A minibinder against a Micrococcaceae epimerase/dehydratase

The starting design is a 68-residue minibinder that lays a helix and a strand against an NAD-dependent epimerase/dehydratase from Micrococcaceae. All structures and binding effects described here are predicted, and none has been measured.

Target sequence: MIVRPGLICGPGDTSDRYGYWPARFARDKGPALLPDLGQMSTQVIDSRDLAAWILQGVENQLTGTLDAVGPNVSWPVLIGAVMETTGYTGRIQLAAPEWLLDQGVNQWAGPDSLPLWLPEDLFGMMDRSGRAAQAAGLKLRPYDETLAAVLADEKSRGLDRDRRAGLSVAKEKELLALLEAASS

Starting design: LSNLELLIIAFLNQQPQRKGKVKSIKKVIEVLGEKYLLRKIFIYRDEDDPDDVISVEIRIKEIDDDDN

A model of the two together, with the target as the first chain:
């Protein structure tokens, strides 16, 4: 059995990519800096759903190659769900992707990044069909349940801790100050 | 969550060390009264972003009483 997972997230994720967003929105009252990604699709898989299905596939002797991907959630819908899950009511500051790149903000992962932000030529990586895996028994929990579990894990680890991916508090403040100066 | 599910989650969450990582699991499982050896989970990661799991390959071997 060969499994091609989507972006793996959930409690215990060490990449800091998915967890950045609920942690950022829970950390303070903002403003929170976001890339303006329009209707970019996001697609993750909860590691608990993936592990349960891998084990079921072993027990049922599944064969072949299957895409184990979570539901498609557009960027605005994901952010709205993060704000609802964290109770965030503060300001959102959108920034153009081109401006963010000029400021040295990285896409997707790593230090000084905005996680889940893909280059446009790669948007299809977050918009795959999981129908074959679901027909083979993959069960996906609702995306708000995954958000709640990730938020709880992030709270236990510290919302303002050093991260392997995302913006530091200091870097976000710097970028927000530059945007305010430019708008005057 | 079962102990085997937790083990799989731990492998998926393990921080990357190199491209094309093989994980060896020697765990006997029982399916419909038959015994199997879960031998290996192969975790293949992106060369440029090792936190990205590209694929997971799982191999099992049926065990009879003479092989135990």
């Amino acid at each position: 059995m060969i499994v091609r997972p989507g972006l793996i997230c959930g409690p215990g994720d060490t990449s800091d990519r998915y967890g950045y967003w609920p942690a950022r929105f829970a950390r303070d009252k903002g403003p929170a800096l976001l890339p303006d990604l329009g209707q970019m699709s996001t697609q993750v898989i909860d590691s608990r759903d993936l592990a349960a299905w891998i084990l079921q596939g072993v027990e049922n002797q599944l064969t072949g190659t299957l895409d184990a991907v979570g539901p498609n959630v557009s960027w605005p819908v994901l952010i709205g769900a993060v704000m609802e899950t964290t109770g965030y009511t503060g300001r959102i500051q959108l920034a153009a992707p081109e401006w963010l790149l000029d400021q040295g903000v990285n896409q997707w992962a790593g230090p000084d990044s905005l996680p889940l932000w893909l280059p446009e030529d790669l948007f299809g990586m977050m918009d795959r069909s999981g129908r074959a895996a679901q027909a083979a028994g993959l069960k996906l929990r609702p995306y708000d349940e995954t958000l709640a579990a990730v938020l709880a894990d992030e709270k236990s680890r510290g919302l303002d801790r050093d991260r392997r991916a995302g913006l530091s508090v200091a870097k976000e403040k710097e970028l927000l100050a530059l945007l305010e100066a430019a708008s005057s | 969550l079962s102990n085997l599910e937790l083990l799989i989650i731990a492998f998926l969450n393990q921080q990357p060390q190199r491209k094309g990582k093989v994980k060896s699991i020697k765990k006997v499982i029982e399916v419909l009264g038959e015994k199997y050896l879960l031998r290996k989970i192969f975790i293949y990661r992106d060369e440029d972003d090792p936190d990205d799991v590209i694929s997971v390959e799982i191999r099992i071997k049926e065990i009879d009483d003479d092989d135990n």

The binder's L4, E5, I8, I9 and L12 rest on the target helix running from S47 to L55, while binder N13 hydrogen-bonds to the target's G12 loop. Binder V56 and I58 pair backbones with target V3 and M1, and binder D49, D51 and D52 form salt bridges with target R17 or R164. Swaps always name binder residues, and each variant is built on the best design so far, called the reference.

1. E5Y, L12F and D51E alter residues touching target A52 and L55, L50, and S15, R17 and R164, respectively. With the reference as the baseline, they lower predicted affinity. No reliable pose emerges. All three side chains grow, so crowding is plausible, but no single swap can be blamed.

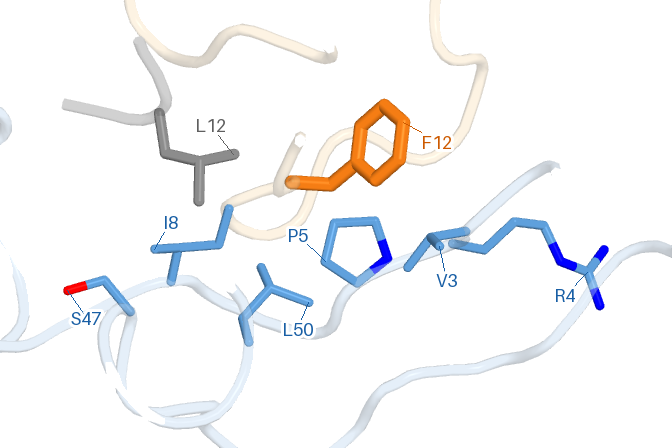
L12F, laid onto the earlier pose near target I8, S47 and L50, with the old side chain gray, the new one orange and target residues blue. In every panel, a dashed line is a polar contact in that particular model; the description keeps to bonds found in a majority of the models.

2. K27Q changes a residue with no lasting target contact, and S55A one that grazes target I2 through P5. The computed verdict is that the pair is inconsequential. Binder A55 still brushes the strand, suggesting that the serine hydroxyl adds little. The reference stays.

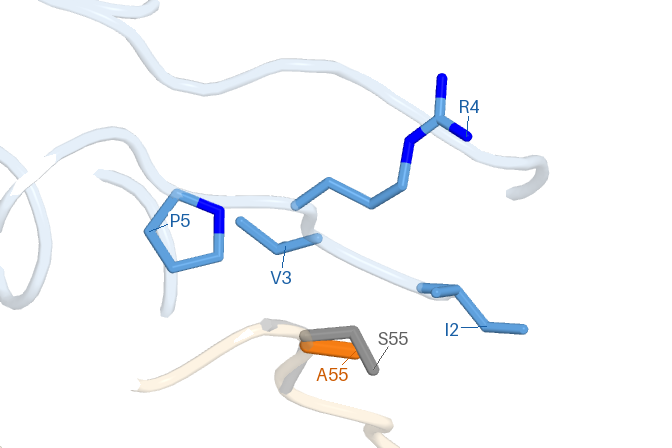
S55A beside target I2, V3, R4 and P5.

3. I54W replaces a strand residue that only skims target V3, R4 and P5. The modelled interaction suffers. The variant has no dependable pose, and the old contacts are too light to explain this; the bulky indole may disturb the binder's own packing.

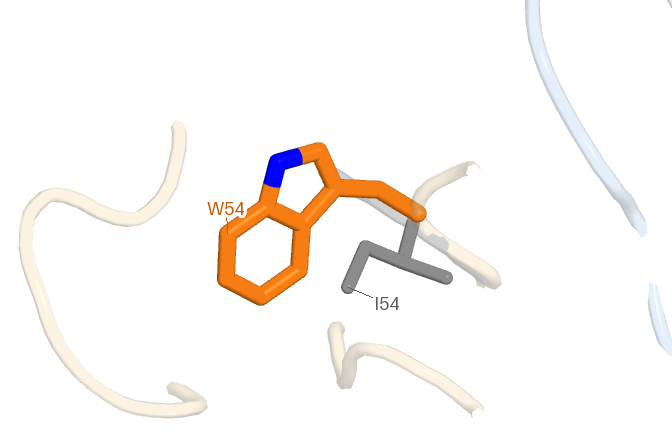
I54W, with no target residue close enough to draw.

4. V53E changes a residue resting on target P5 and I8, and I58V one that pairs with target M1 and touches target I54. Where these swaps are made, predicted affinity slips. The placement becomes uncertain. A charge against a nonpolar patch could be responsible, as could the shorter side chain at 58.

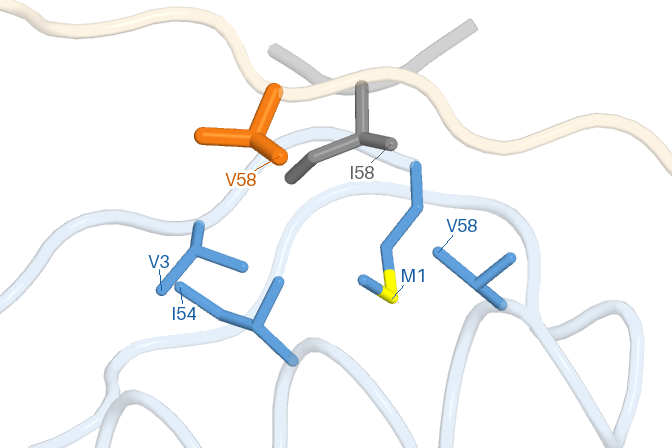
I58V, laid onto the earlier pose near target M1, V3, I54 and V58.

5. L1M alters the residue lying against target R48, and E30R one without steady contact. The complex is predicted to bind more tightly than the reference. Binder M1 keeps the R48 contact and R30 gains none, so the contacts leave the improvement unexplained. Both swaps are carried forward.

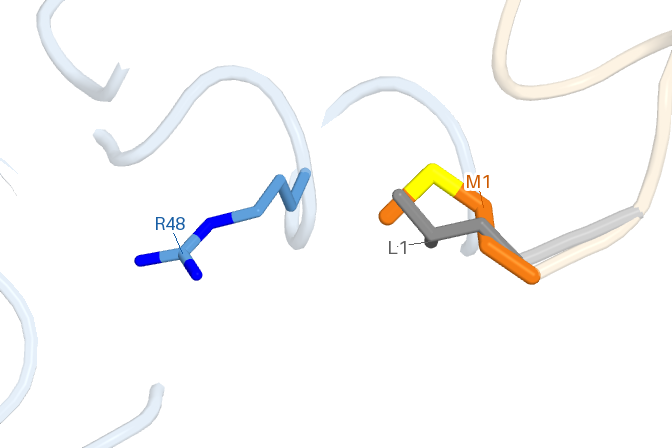
L1M beside target R48.

6. E5N, L12M and D51L change residues touching target A51, A52 and L55, L50, and S15, R17 and R164, respectively. In the model, this looks like a large step backward. No convincing pose remains. Leucine cannot keep the salt bridge to R164, though either helix swap may also contribute.

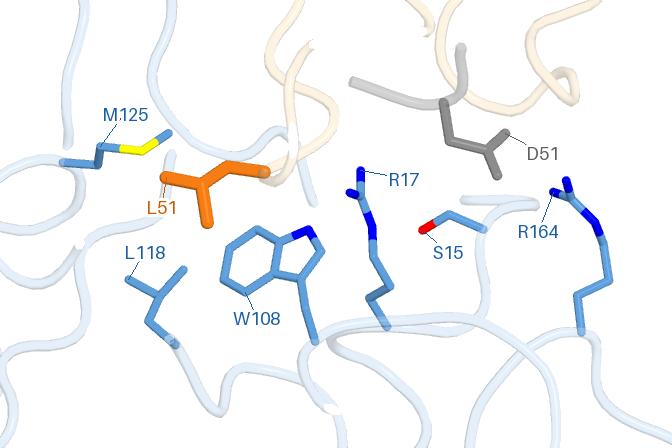
D51L, laid onto the earlier pose near target S15, R17, W108 and R164.

7. M1A, D52H and E57D alter residues that touch target R48, graze R17 and lie on I2, respectively. Together they keep predicted affinity at about baseline. Binder A1 loses R48, H52 reaches target M125, and D57 stays on I2. These positions seem tolerant, unless gains and losses cancel. The swaps are not kept.

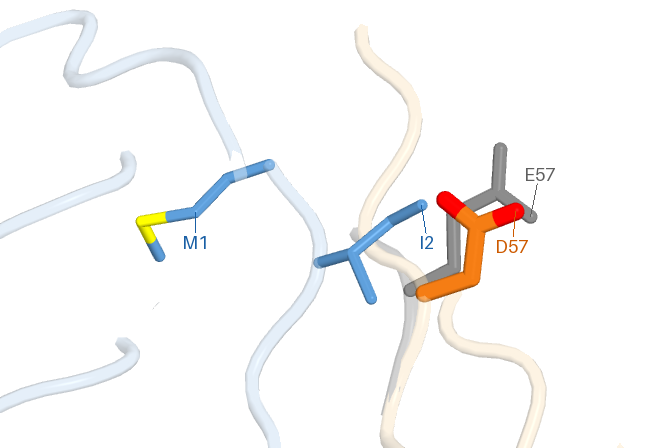
E57D beside target M1 and I2.

8. E5I, L12F and D51S revisit the residues on target A51, A52 and L55, on L50, and at S15, R17 and R164. The computed verdict is detrimental. Binder I5 stays on the helix and F12 adds target I8, but S51 keeps only the backbone bond to R17, and binder I8 loses target I54 and L55. The missing salt bridge and looser helix packing are both plausible costs.

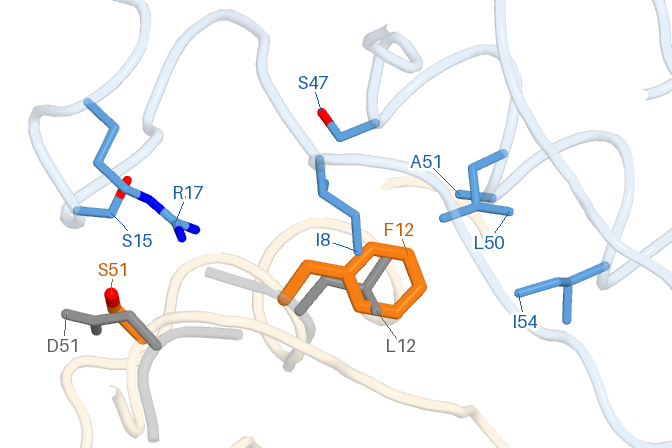
L12F and D51S with target I8, S15, R17 and L50.

9. V28P changes a strand residue with no steady target contact. The predicted interaction benefits. The proline makes no lasting contact either, but binder I29 now meets target E59, and binder L32 forms a backbone hydrogen bond with E59 and touches N60. Proline restricts the backbone and probably repositions this stretch. The variant becomes the reference.

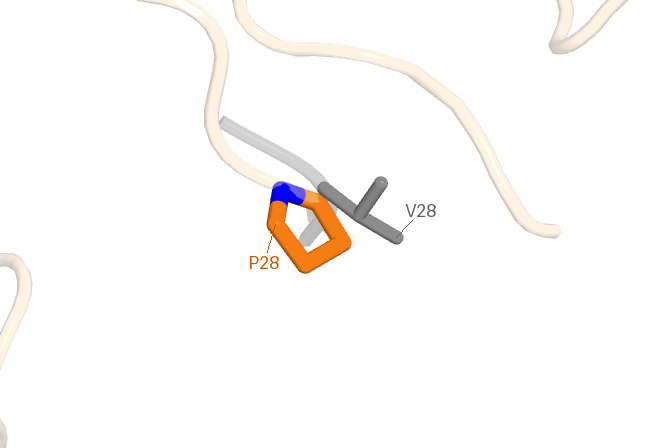
V28P, with no target residue close enough to draw.

10. L7K replaces a residue without steady contact, and I9K one seated on target S47, R48 and A51. With these swaps, predicted affinity slips. Binder K9 hydrogen-bonds to the backbone of target P11 but leaves A51, and binder N13 loses its bonds to P11 and G12. A lysine beside R48 may be a poor trade for nonpolar packing, although L7K is not tested separately.

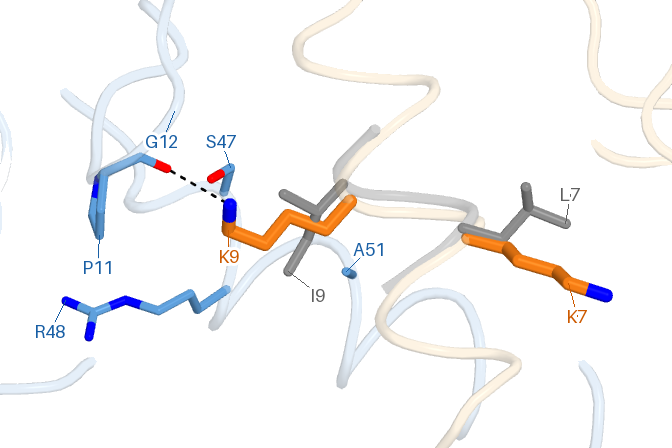
I9K and L7K with target P11, G12, S47, R48 and A51.

11. L12Q and E57D alter the residues lying on target L50 and I2. The complex is expected to bind far less tightly than the reference. It has no trustworthy pose. Since E57D was tolerated in variant 7, suspicion falls on placing a polar amide against L50.

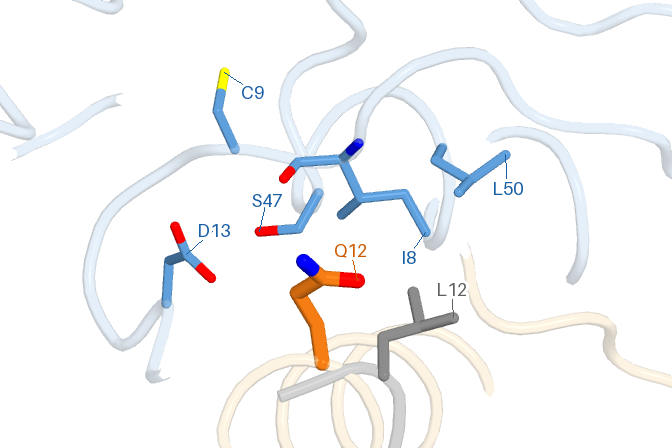
L12Q, laid onto the earlier pose near target I8, S47 and L50.

12. L4D, L12V and R30P change residues that touch target L55, touch L50 and graze E59, respectively. By prediction, this is a major setback. The binder finds no settled position. Aspartate suits a leucine neighbor poorly, valine shortens the reach toward L50, and proline may distort the strand; their effects cannot be separated.

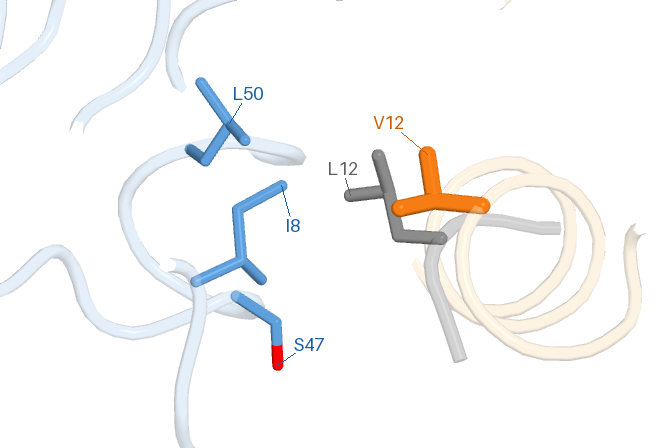
L12V with target I8, S47 and L50.

13. N13L replaces the residue that hydrogen-bonds to target P11, G12 and T14. Against the reference, it sharply lowers predicted affinity. The leucine sits on target I8, L50 and A51 instead, while binder I29, L32 and V56 lose contacts. In this setting, removing the amide apparently frees the helix from the loop at a cost to packing elsewhere.

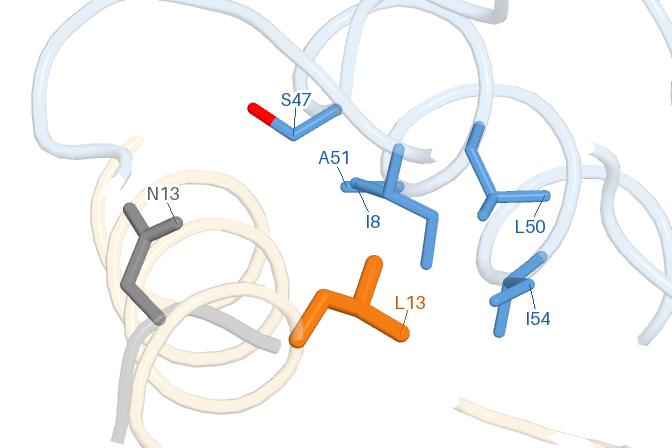
N13L, with the old binder laid onto the new pose, near target I8, L50 and A51.

14. I54F, V56F and E57A alter a residue skimming target V3 to P5, one pairing with V3 and touching target I54, and one lying on I2. The computed verdict is strongly detrimental. No pose is assigned with confidence. As with I54W, aromatic bulk may not fit this strand, though E57A could share the blame.

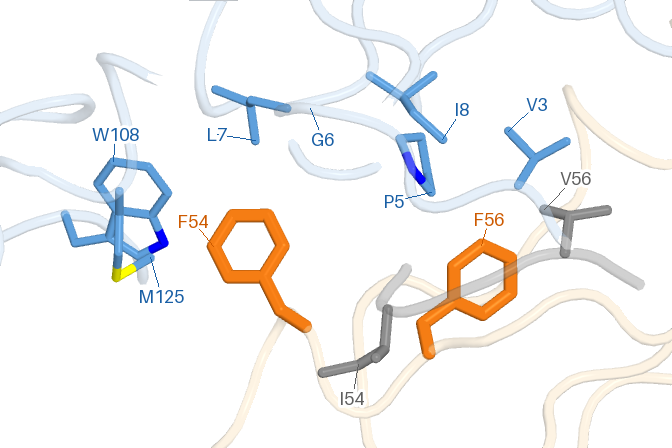
I54F and V56F, laid onto the earlier pose near target V3, P5, I8 and W108.

15. E5F changes the residue on target A52 and L55, and R30Y one grazing E59. The modelled interaction suffers badly. Binder F5 lies on R48, A51 and A52 and leaves L55, while Y30 makes no steady contact. Binder M1 loses R48 and N13 its bond to G12, so the ring at 5 may be nudging the helix aside.

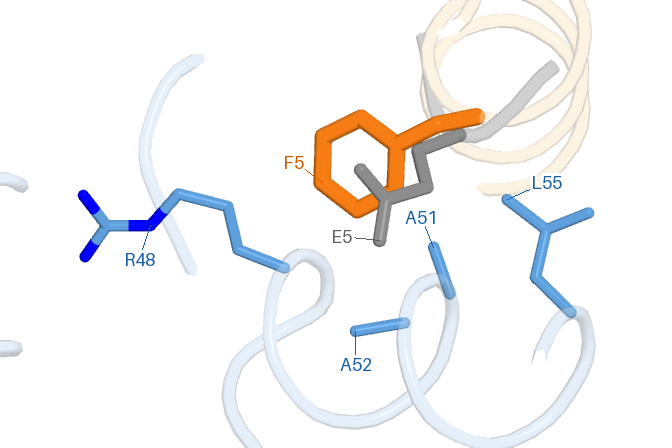
E5F with target R48, A51, A52 and L55.

16. N13L, Q17G and L32D replace the residue bonded to the target's P11–T14 loop, one without steady contact, and one that bonds to target E59 and touches N60 and Q61. Where all three are made, predicted affinity climbs steeply. The pose shifts: binder L13 lies on target G12, D13 and S47, and binder L12 adds target I8, A51 and I54. G17 grazes target R164, and D32 sits near the like charge of E59. N13L alone fared badly, so its partners probably enable the new fit, perhaps through glycine's flexibility or by releasing the hold at E59. All three are carried forward.

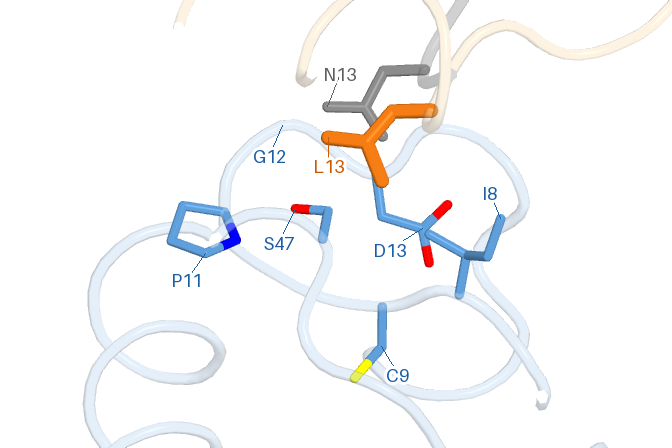
N13L with target G12, D13 and S47.

17. E34K reverses the charge of a residue without steady target contact. The complex is predicted to bind about as tightly as the reference. The lysine only brushes target Q61, probably too peripheral to matter, and the reference stays.

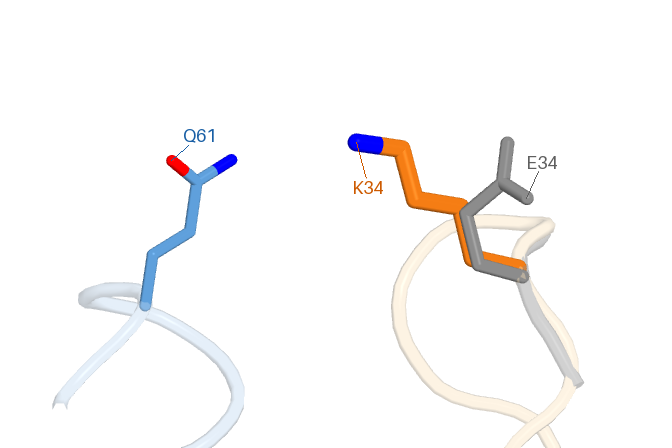
E34K beside target Q61.

The best design is variant 16, carrying L1M, N13L, Q17G, V28P, E30R and L32D. It is predicted to bind far better than the start, with a confidently modelled interface.

Final design: MSNLELLIIAFLLQQPGRKGKVKSIKKPIRVDGEKYLLRKIFIYRDEDDPDDVISVEIRIKEIDDDDN

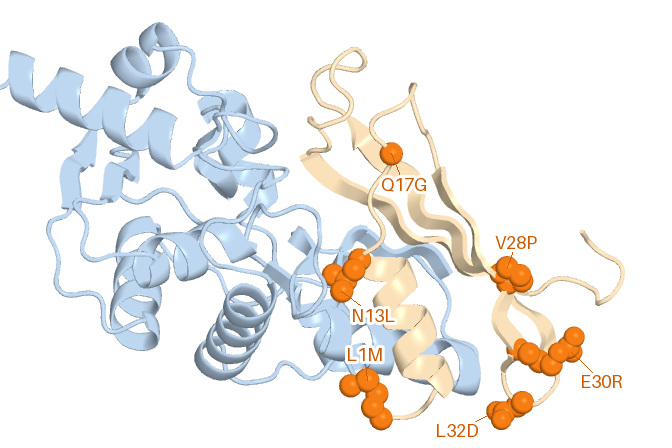
The final complex, with the target pale blue, the binder pale orange and side chains that differ from the start as orange spheres.

The predictions favor a largely aliphatic helix face, with binder L4, I8, I9 and L12 against the target's S47–L55 helix. Binder L12 reaches target I8, L50, A51 and I54. Every variant replacing it or E5 fares worse, though always with other swaps present. Position 13 favors asparagine in the earlier pose and accepts leucine when accompanied by G17 and D32.

The models also favor backbone pairing with the target's first strand, finally through binder I58 and I60 with target V3 and M1. Acidic side chains suit the nearby arginines, with binder D51 meeting R164 and E57 meeting R4. Proline at 28 helps, apparently indirectly. The changes to avoid, mostly inferred from combined swaps, are aromatic bulk at binder 5, 12, 54 and 56, polar or charged groups at 4, 9, 12 and 53, and loss of the aspartate at 51.